Substitutions in a nanobody against a DUF3892 domain-containing protein

The surface that the binder covers is made of the target's N-terminal loop, a short loop rich in glycine and acidic residues, and a stretch of strand that offers both backbone and charged side chains. The target is a DUF3892 domain-containing protein from unclassified Nitrososphaerota, and the binder is a nanobody. All structures and binding effects here are predictions, and none has been measured.

Target sequence: MGEKWADYLVSAVEYGPGRRIERVMQHEDTGGELGEGTVIDRSTLASNISRGVRYATVFDASSKWRLGEAIRCHRVGSGNAIRTDENRAEYDHLGMLPELK

Starting nanobody: QVQLQESGGGLVQAGGSLRVSCAASGRTFSIFLMAWFRQAPGKEREFLAAMSKYGLTYYGDSVRGRFTISRDYAKNSVDLQLDGLRPEDTAVYYCAAIRDDLWGVEEEDFDYWGQGTQVTVSS

The predicted pose of the binder on its target:
């Protein structure tokens, strides 16, 4: 069991061609204030997930942060899709995260 | 719209275990963030563990490694397994719920509360 909701929380995403994730803004889940994040690319995110690093989405909603869903990496054909747990997409889909700025 | 009922409390010797359950009625627990708190006499209510509606878990520091939160879909309940109990774990254990998933959830954010179940740990 994790000591926090996740190891990292993702607050924003940049999609490229074909709705493939290019980069995400991740934050270490400290259980306190959501601090400055770090931008990582898709290959790093996929590698972290495959190594058991726990990821979830988080949303800024009217001065509060709301916990989203776990992010998983699912095999799709010969490749993968990085998506939230309740999402059934066969492509990258992190829900309604804002665009990475 | 949801009623919460705790059960499973009782008297146990130090080092023992108990399982407390929080049954939800009126609504499925899967639309709520559910949490366990406890309150000893004369003390402030203390956060123990929470489970998001998506199954993510979060534990308070004082109980990490000793308590485990889980869901029981057949009973529509969120349970807390209490292991390695000590006399200082003696308290009334409360279940709470909110129909939202707050990352930085605080006690005052919870809308629904059970009546509590007493856990007493003797030395």
């Amino acid at each position: 069991m994790g000591e926090k909701w996740a190891d990292y929380l993702v607050s924003a995403v940049e999609y490229g061609p074909g709705r493939r994730i290019e980069r995400v803004m991740q934050h270490e889940d400290t259980g306190g204030e959501l601090g400055e994040g770090t931008v990582i690319d898709r290959s790093t995110l996929a590698s972290n997930i495959s190594r058991g690093v726990r990821y979830a989405t988080v949303f800024d909603a009217s001065s509060k942060w709301r916990l989203g869903e776990a992010i998983r990496c699912h095999r799709v054909g010969s490749g993968n899709a990085i998506r939230t747990d309740e999402n059934r997409a066969e492509y990258d889909h992190l829900g309604m995260l804002p665009e990475l700025k | 719209q949801v009623q919460l009922q705790e059960s499973g409390g009782g008297l146990v010797q130090a080092g023992g275990s108990l399982r407390v359950s929080c049954a939800a009625s009126g609504r499925t627990f899967s639309i709520f963030l559910m949490a366990w708190f406890r309150q000893a006499p004369g003390k402030e209510r203390e956060f123990l563990a929470a489970m998001s509606k998506y199954g993510l878990t979060y534990y308070g520091d004082s109980v990490r490694g000793r308590f485990t939160i889980s869901r029981d879909y057949a009973k529509n309940s969120v349970d807390l397994q209490l292991d390695g109990l000590r006399p200082e774990d003696t308290a009334v254990y409360y279940c709470a719920a909110i129909r939202d998933d707050l990352w930085g959830v605080e006690e005052e954010d919870f809308d629904y509360w059970g009546q509590g179940t007493q856990v007493t740990v003797s030395s």

Numbering is sequential along each chain and follows no antibody scheme. In the starting model, the binder's CDR1 and CDR2 gather around target Trp5, while CDR3 runs along the target strand from Lys64 to Leu67. Every substitution is in the binder and is made on the baseline, the best design so far.

Trial 1 changes leucine 56 to tryptophan in CDR2 and aspartate 100 to tyrosine in CDR3. In the prediction, the pair appears to impair binding severely. Leu56 rests against target Trp5, Leu67 and Ala70, and Asp100 forms a salt bridge with target Arg66. The variant has no reliable docked position. Crowding, the lost charge or both could be responsible.

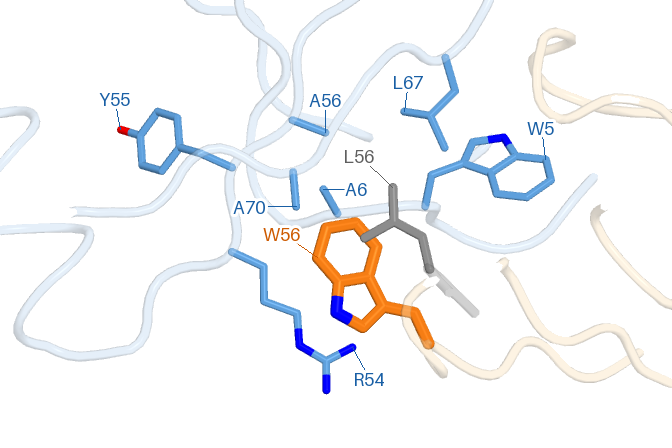
Leucine 56 to tryptophan near target Trp5, Leu67 and Ala70, with the old side chain gray, the new one orange and target residues blue. Dashes in these pictures mark polar contacts in a single prediction; the description keeps to bonds found in a majority of the models.

Trial 2 changes alanine 50 to tryptophan in CDR2, and predicted affinity falls sharply. The alanine's methyl group lies against target Trp5, and the variant cannot be placed with confidence. There is probably too little room here for a second indole ring.

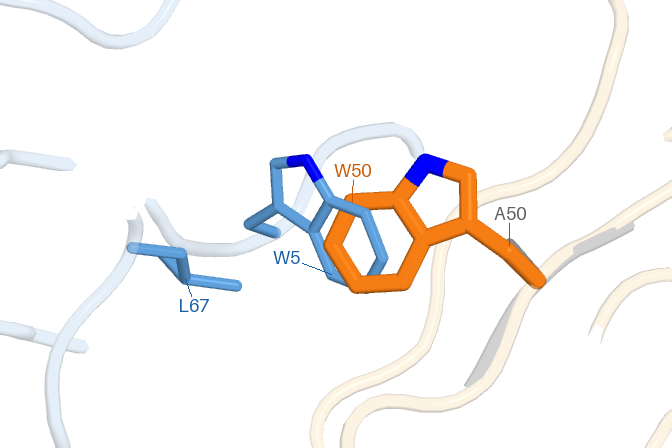
Alanine 50 to tryptophan, laid onto the earlier design's pose, with target Trp5 and Leu67.

Trial 3 changes tyrosine 59 to arginine in CDR2, which is predicted to make a much poorer binder than the baseline. Tyr59 only grazes target Gly2 and Glu3, and the variant finds no dependable pose. Such slight contacts do not explain the loss.

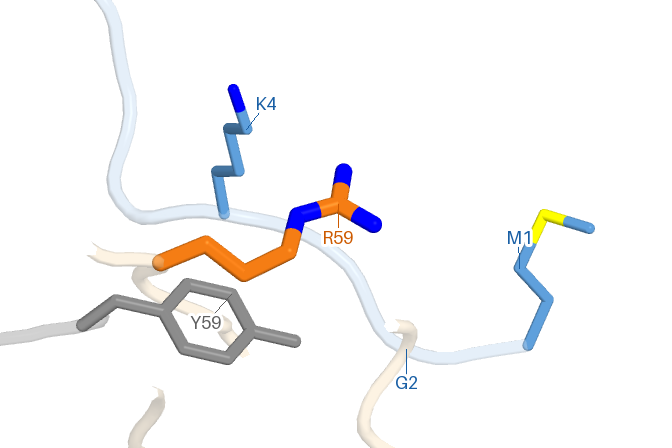
Tyrosine 59 to arginine, with target Met1, Gly2 and Lys4.

Trial 4 changes tyrosine 54 to isoleucine in CDR2. The bottom line is far poorer predicted binding. The tyrosine lies against target Gly68, Glu69 and Glu86, whereas the variant's placement is uncertain. A branched, wholly nonpolar side chain may suit this acidic patch badly.

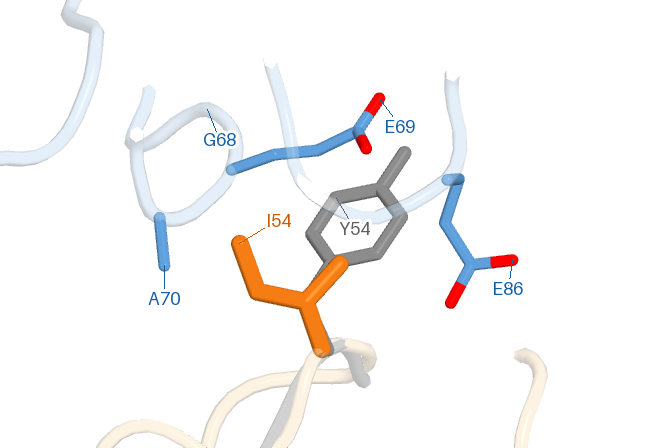
Tyrosine 54 to isoleucine, laid onto the earlier design's pose, with target Gly68, Glu69 and Glu86.

Trial 5 changes serine 52 to threonine in CDR2, and the modelled interaction suffers greatly. Ser52 makes only glancing contact with target Trp5 and Leu67, yet one added methyl leaves no convincing complex. The contacts offer no clear cause.

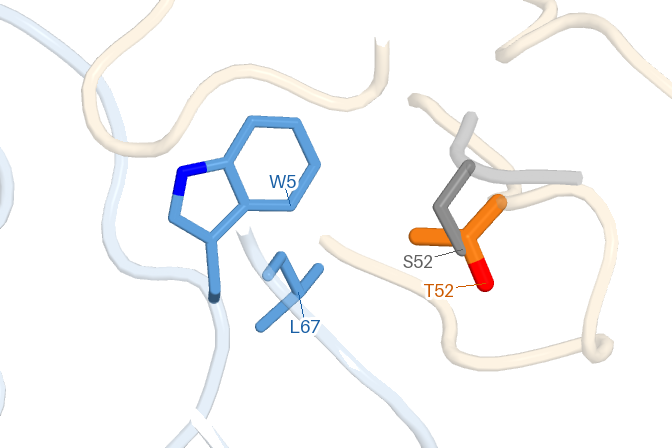
Serine 52 to threonine, with target Trp5 and Leu67.

Trial 6 changes tryptophan 103 to tyrosine in CDR3, which appears to improve computed binding. Both rings sit among target Trp5, Leu9, Leu34, Trp65 and Leu67, and both residues hydrogen-bond to target Asp29 and the Trp65 backbone. Tyrosine gives up a backbone bond to target Trp5 but adds bonds to the backbone of target Thr30 and Gly31. A ring tipped with a hydroxyl seems well matched to a hydrophobic pocket with a polar rim. Tyr103 enters the baseline.

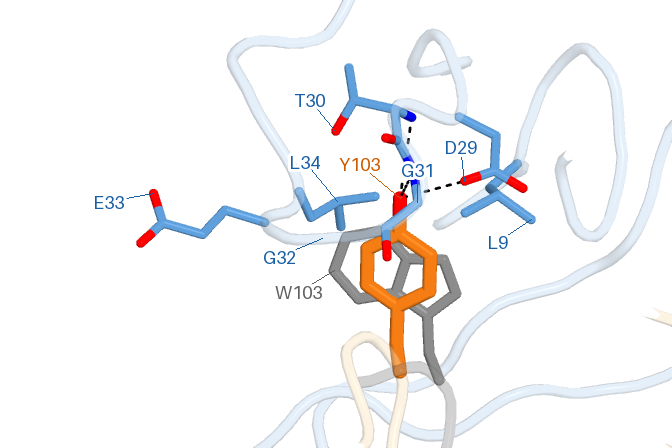
Tryptophan 103 to tyrosine, with target Leu9 and the loop from Asp29 to Leu34.

Trial 7 changes tyrosine 103 to methionine, and predicted affinity drops steeply. Methionine keeps much of the hydrophobic contact and the backbone pairing with target Trp65. It loses contact with target Trp5 and the hydrogen bonds to target Asp29, Thr30 and Gly31, which suggests that nonpolar filling alone is not enough.

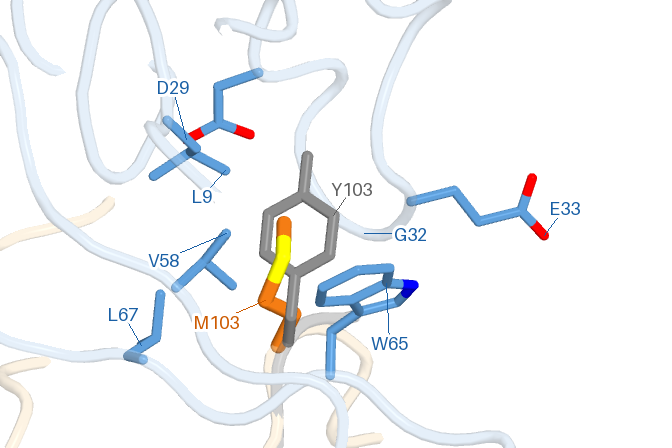
Tyrosine 103 to methionine, with target Leu9, Asp29, Trp65 and Leu67.

Trial 8 changes threonine 57 to phenylalanine in CDR2 and tyrosine 103 to asparagine. Together they are predicted to leave a far weaker binder, with no trustworthy pose. Thr57 only brushes target Lys4 and Trp5. Asparagine can hydrogen-bond but is probably too short to fill the pocket, although the phenylalanine may share the blame.

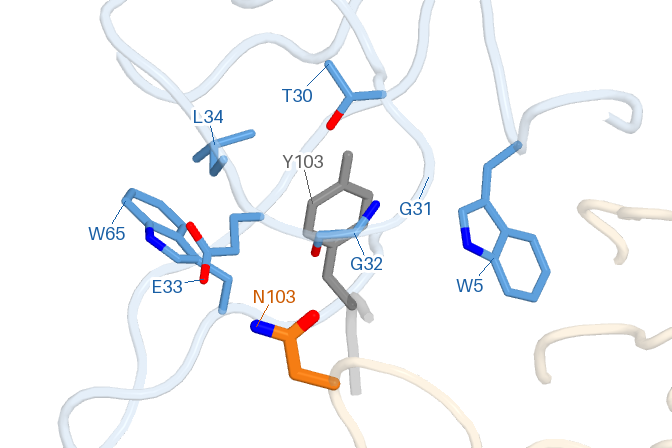
Tyrosine 103 to asparagine, laid onto the earlier design's pose, with target Trp5, Leu34 and Trp65.

Trial 9 changes tyrosine 58 to lysine in CDR2. The net result is better predicted binding. The tyrosine touches target Glu3, Trp5 and Gly31, while the lysine lies along target Glu3, Lys4 and Trp5. A slimmer, flexible side chain may fit this segment more easily. Its charge could also suit Glu3, but no salt bridge between them appears. Lys58 is carried forward.

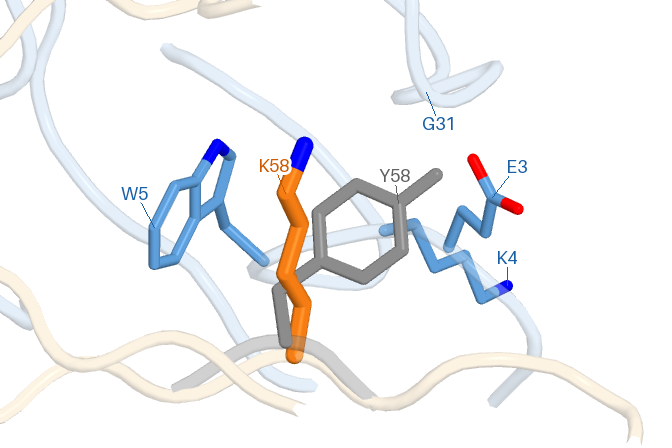
Tyrosine 58 to lysine, with target Glu3, Lys4, Trp5 and Gly31.

Trial 10 changes leucine 102 to proline and tyrosine 103 to tryptophan, both in CDR3, and the computed interaction suffers badly. Leu102 leans on target Lys64, whereas proline merely skims target Trp65, Arg66 and Leu67. Tryptophan keeps the hydrogen bonds but no longer packs against target Trp5. Proline may also constrain the loop, and the two effects cannot be separated here.

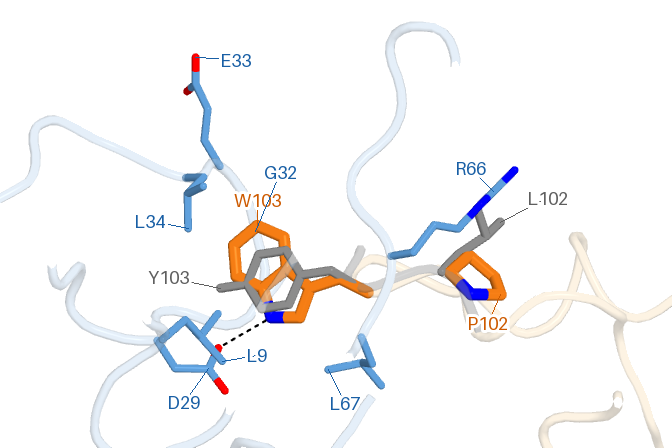
Leucine 102 to proline and tyrosine 103 to tryptophan, with target Leu9, Asp29, Arg66 and Leu67.

Trial 11 changes lysine 58 to serine, which appears to leave predicted binding about the same. Serine loses contact with target Lys4, still touches target Glu3 and Trp5, and hydrogen-bonds to the Glu3 backbone. A positive charge therefore seems dispensable, and lysine's advantage may have come from removing the ring. The baseline keeps Lys58.

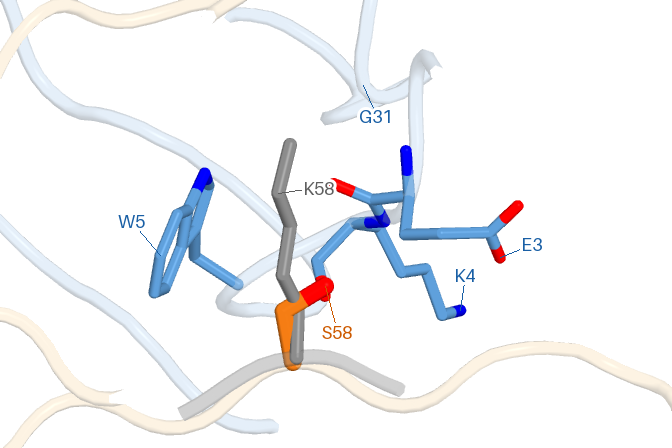
Lysine 58 to serine, with target Glu3, Lys4 and Trp5.

Trial 12 changes tyrosine 54 to serine and, in CDR3, glycine 104 to leucine. Predicted affinity increases. Serine keeps the contact with target Glu69 and adds a hydrogen bond to the backbone of target Gly68. Leucine covers target Gly32 and Glu33, which the binder's Tyr103 now leaves, where glycine hardly reached Gly32. Either the new bond or the added packing could account for the gain, and both substitutions join the baseline.

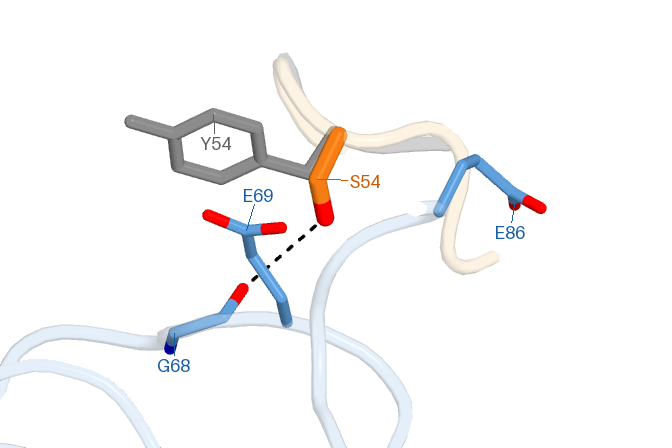
Tyrosine 54 to serine, with target Gly68, Glu69 and Glu86.

Trial 13 changes leucine 33 to methionine in CDR1 and threonine 57 to lysine. Against the baseline, the binder is predicted to be essentially unchanged. Methionine meets target Trp5 as leucine does, and residue 57 stays at the fringe of target Lys4 and Trp5. Small gains and losses around the target's N-terminus may cancel. Neither substitution is kept.

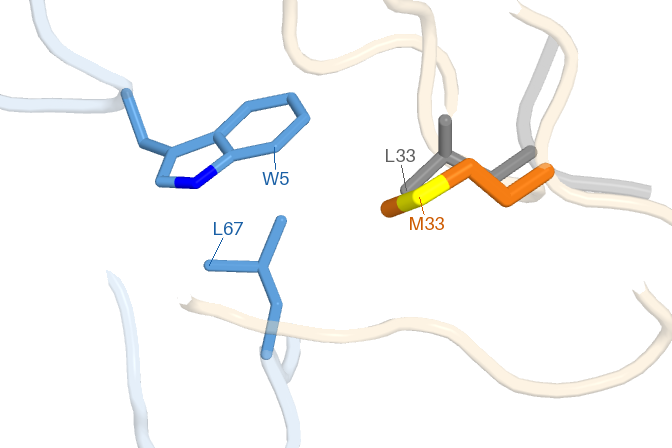
Leucine 33 to methionine, with target Trp5 and Leu67.

Trial 14 changes tyrosine 103 to tryptophan on its own. The upshot is poorer predicted binding. Tryptophan still bonds to target Asp29, but loses the packing against target Trp5 and the hydrogen bond to the backbone of target Gly32. The salt bridge from the binder's framework Arg64 to target Glu3 also goes. As in trial 6, tyrosine seems to engage the rim of the pocket better.

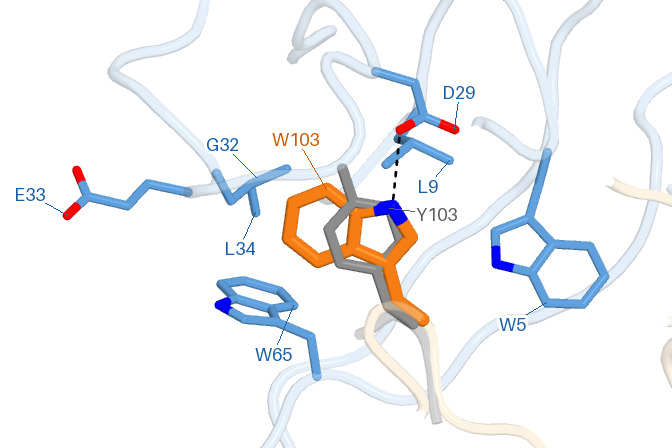
Tyrosine 103 to tryptophan, with target Trp5, Asp29, Gly32 and Trp65.

Trial 15 changes lysine 58 to arginine and tyrosine 103 to tryptophan, and the modelled interaction suffers. Arginine touches the same target residues as lysine, Glu3 to Trp5, while tryptophan again lacks the bond to target Gly32. The loss resembles that from tryptophan alone, so arginine shows no sign of compensating.

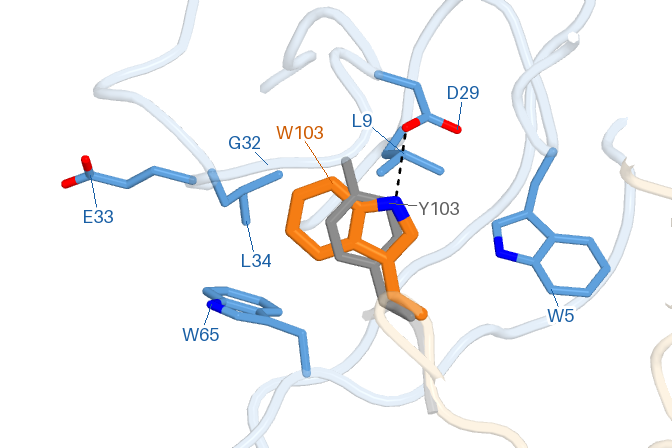
Tyrosine 103 to tryptophan, with target Trp5, Leu9, Asp29 and Gly32.

Trial 16 changes leucine 56 to phenylalanine and aspartate 100 to asparagine, which appears to impair computed binding heavily. Phenylalanine retains all of leucine's partners, including target Trp5, Leu67 and Ala70. Neutral asparagine loses the salt bridge and scarcely reaches target Arg66. That is the more visible cause, but as in trial 1, a larger ring at 56 comes with the lost charge, so neither is isolated.

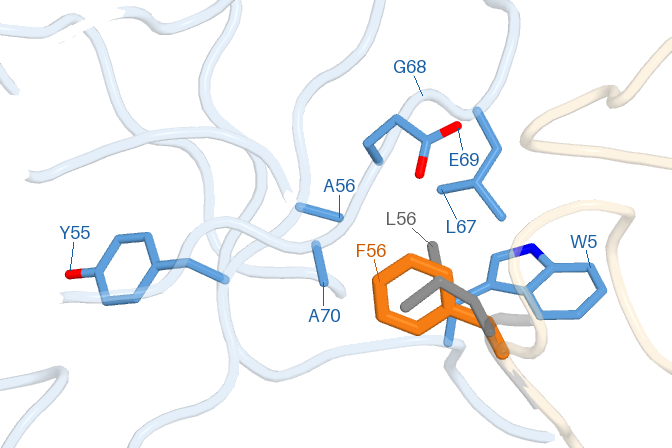
Leucine 56 to phenylalanine, with target Trp5, Ala56, Leu67 and Ala70.

Trial 17 changes leucine 33 to valine, and predicted affinity decreases. Valine is one carbon shorter and only just reaches target Trp5. Since leucine and methionine both pack against that ring, reach is probably what matters.

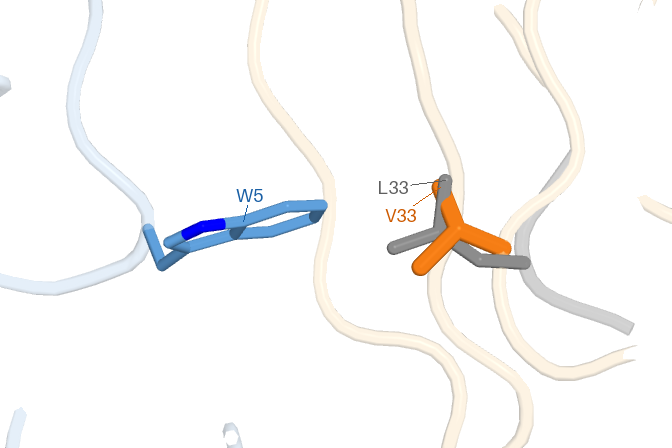
Leucine 33 to valine, with target Trp5.

Trial 18 changes glutamate 107 to arginine in CDR3, which is predicted to leave the binder about as good as the baseline. Neither side chain makes lasting contact with the target, which may explain why reversing the charge matters so little. The binder's Arg64 loses its salt bridge to target Glu3 without evident cost. Glu107 stays.

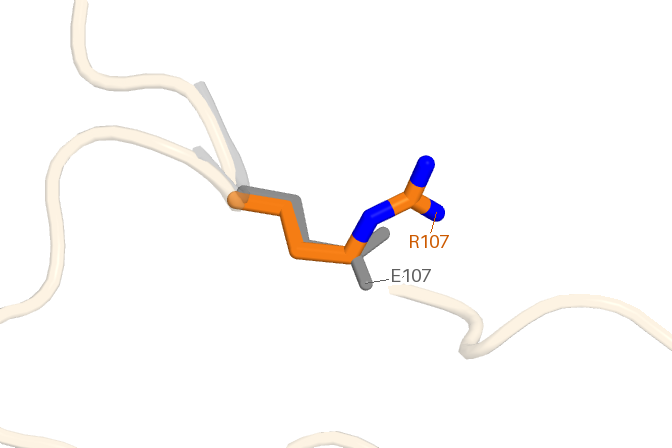
Glutamate 107 to arginine, with no target residue close enough to be drawn.

Trial 19 changes serine 54 to asparagine and lysine 58 to aspartate. The bottom line is much poorer predicted binding. Asparagine preserves serine's contacts with target Gly68 and Glu69. Aspartate gains hydrogen bonds to the target backbone from Gly2 to Lys4, but brings a negative charge near target Glu3. Repulsion is a plausible cause, though the asparagine cannot be cleared.

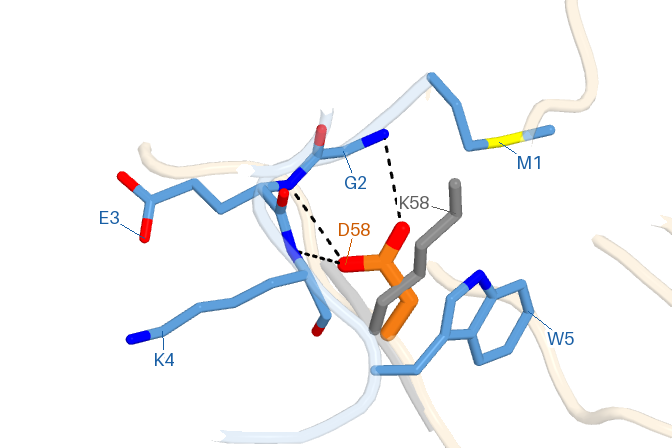
Lysine 58 to aspartate, with target Met1 to Trp5.

The best design overall comes from trial 12 and is predicted to bind far better than the start, with a confidently modelled interface. It carries tyrosine 54 to serine, tyrosine 58 to lysine, tryptophan 103 to tyrosine and glycine 104 to leucine.

Final nanobody: QVQLQESGGGLVQAGGSLRVSCAASGRTFSIFLMAWFRQAPGKEREFLAAMSKSGLTKYGDSVRGRFTISRDYAKNSVDLQLDGLRPEDTAVYYCAAIRDDLYLVEEEDFDYWGQGTQVTVSS

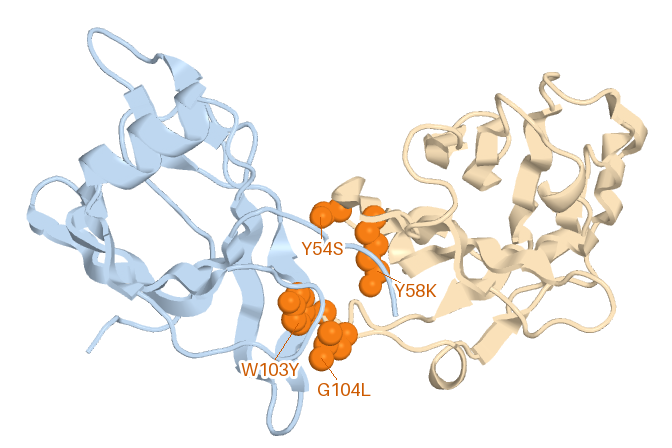
The whole final complex, with the target pale blue, the binder pale orange and the side chains that differ from the start as orange spheres.

The predictions favor an aromatic residue with a polar tip at binder position 103, filling the pocket beside target Leu9, Leu34 and Trp65 while bonding to target Asp29 and its loop. Tyrosine does this best of those tried, tryptophan less well and methionine poorly. Around target Trp5, they favor leucine or a side chain of similar reach at binder position 33, small residues at 50 and 52, and lysine or serine at 58. Serine 54 and leucine 104 are favored as a pair, bonding to target Gly68 and covering target Gly32 and Glu33. The binder's Leu56 and Asp100, the latter paired with target Arg66, are best kept, as is its backbone pairing with target Trp65 and Leu67.

The predictions disfavor tryptophan at binder position 50, threonine at 52, isoleucine at 54, arginine at 59 and valine at 33. Larger rings at 56, loss of the charge at 100, aspartate at 58 and proline at 102 also look risky, though each was tried only alongside another substitution.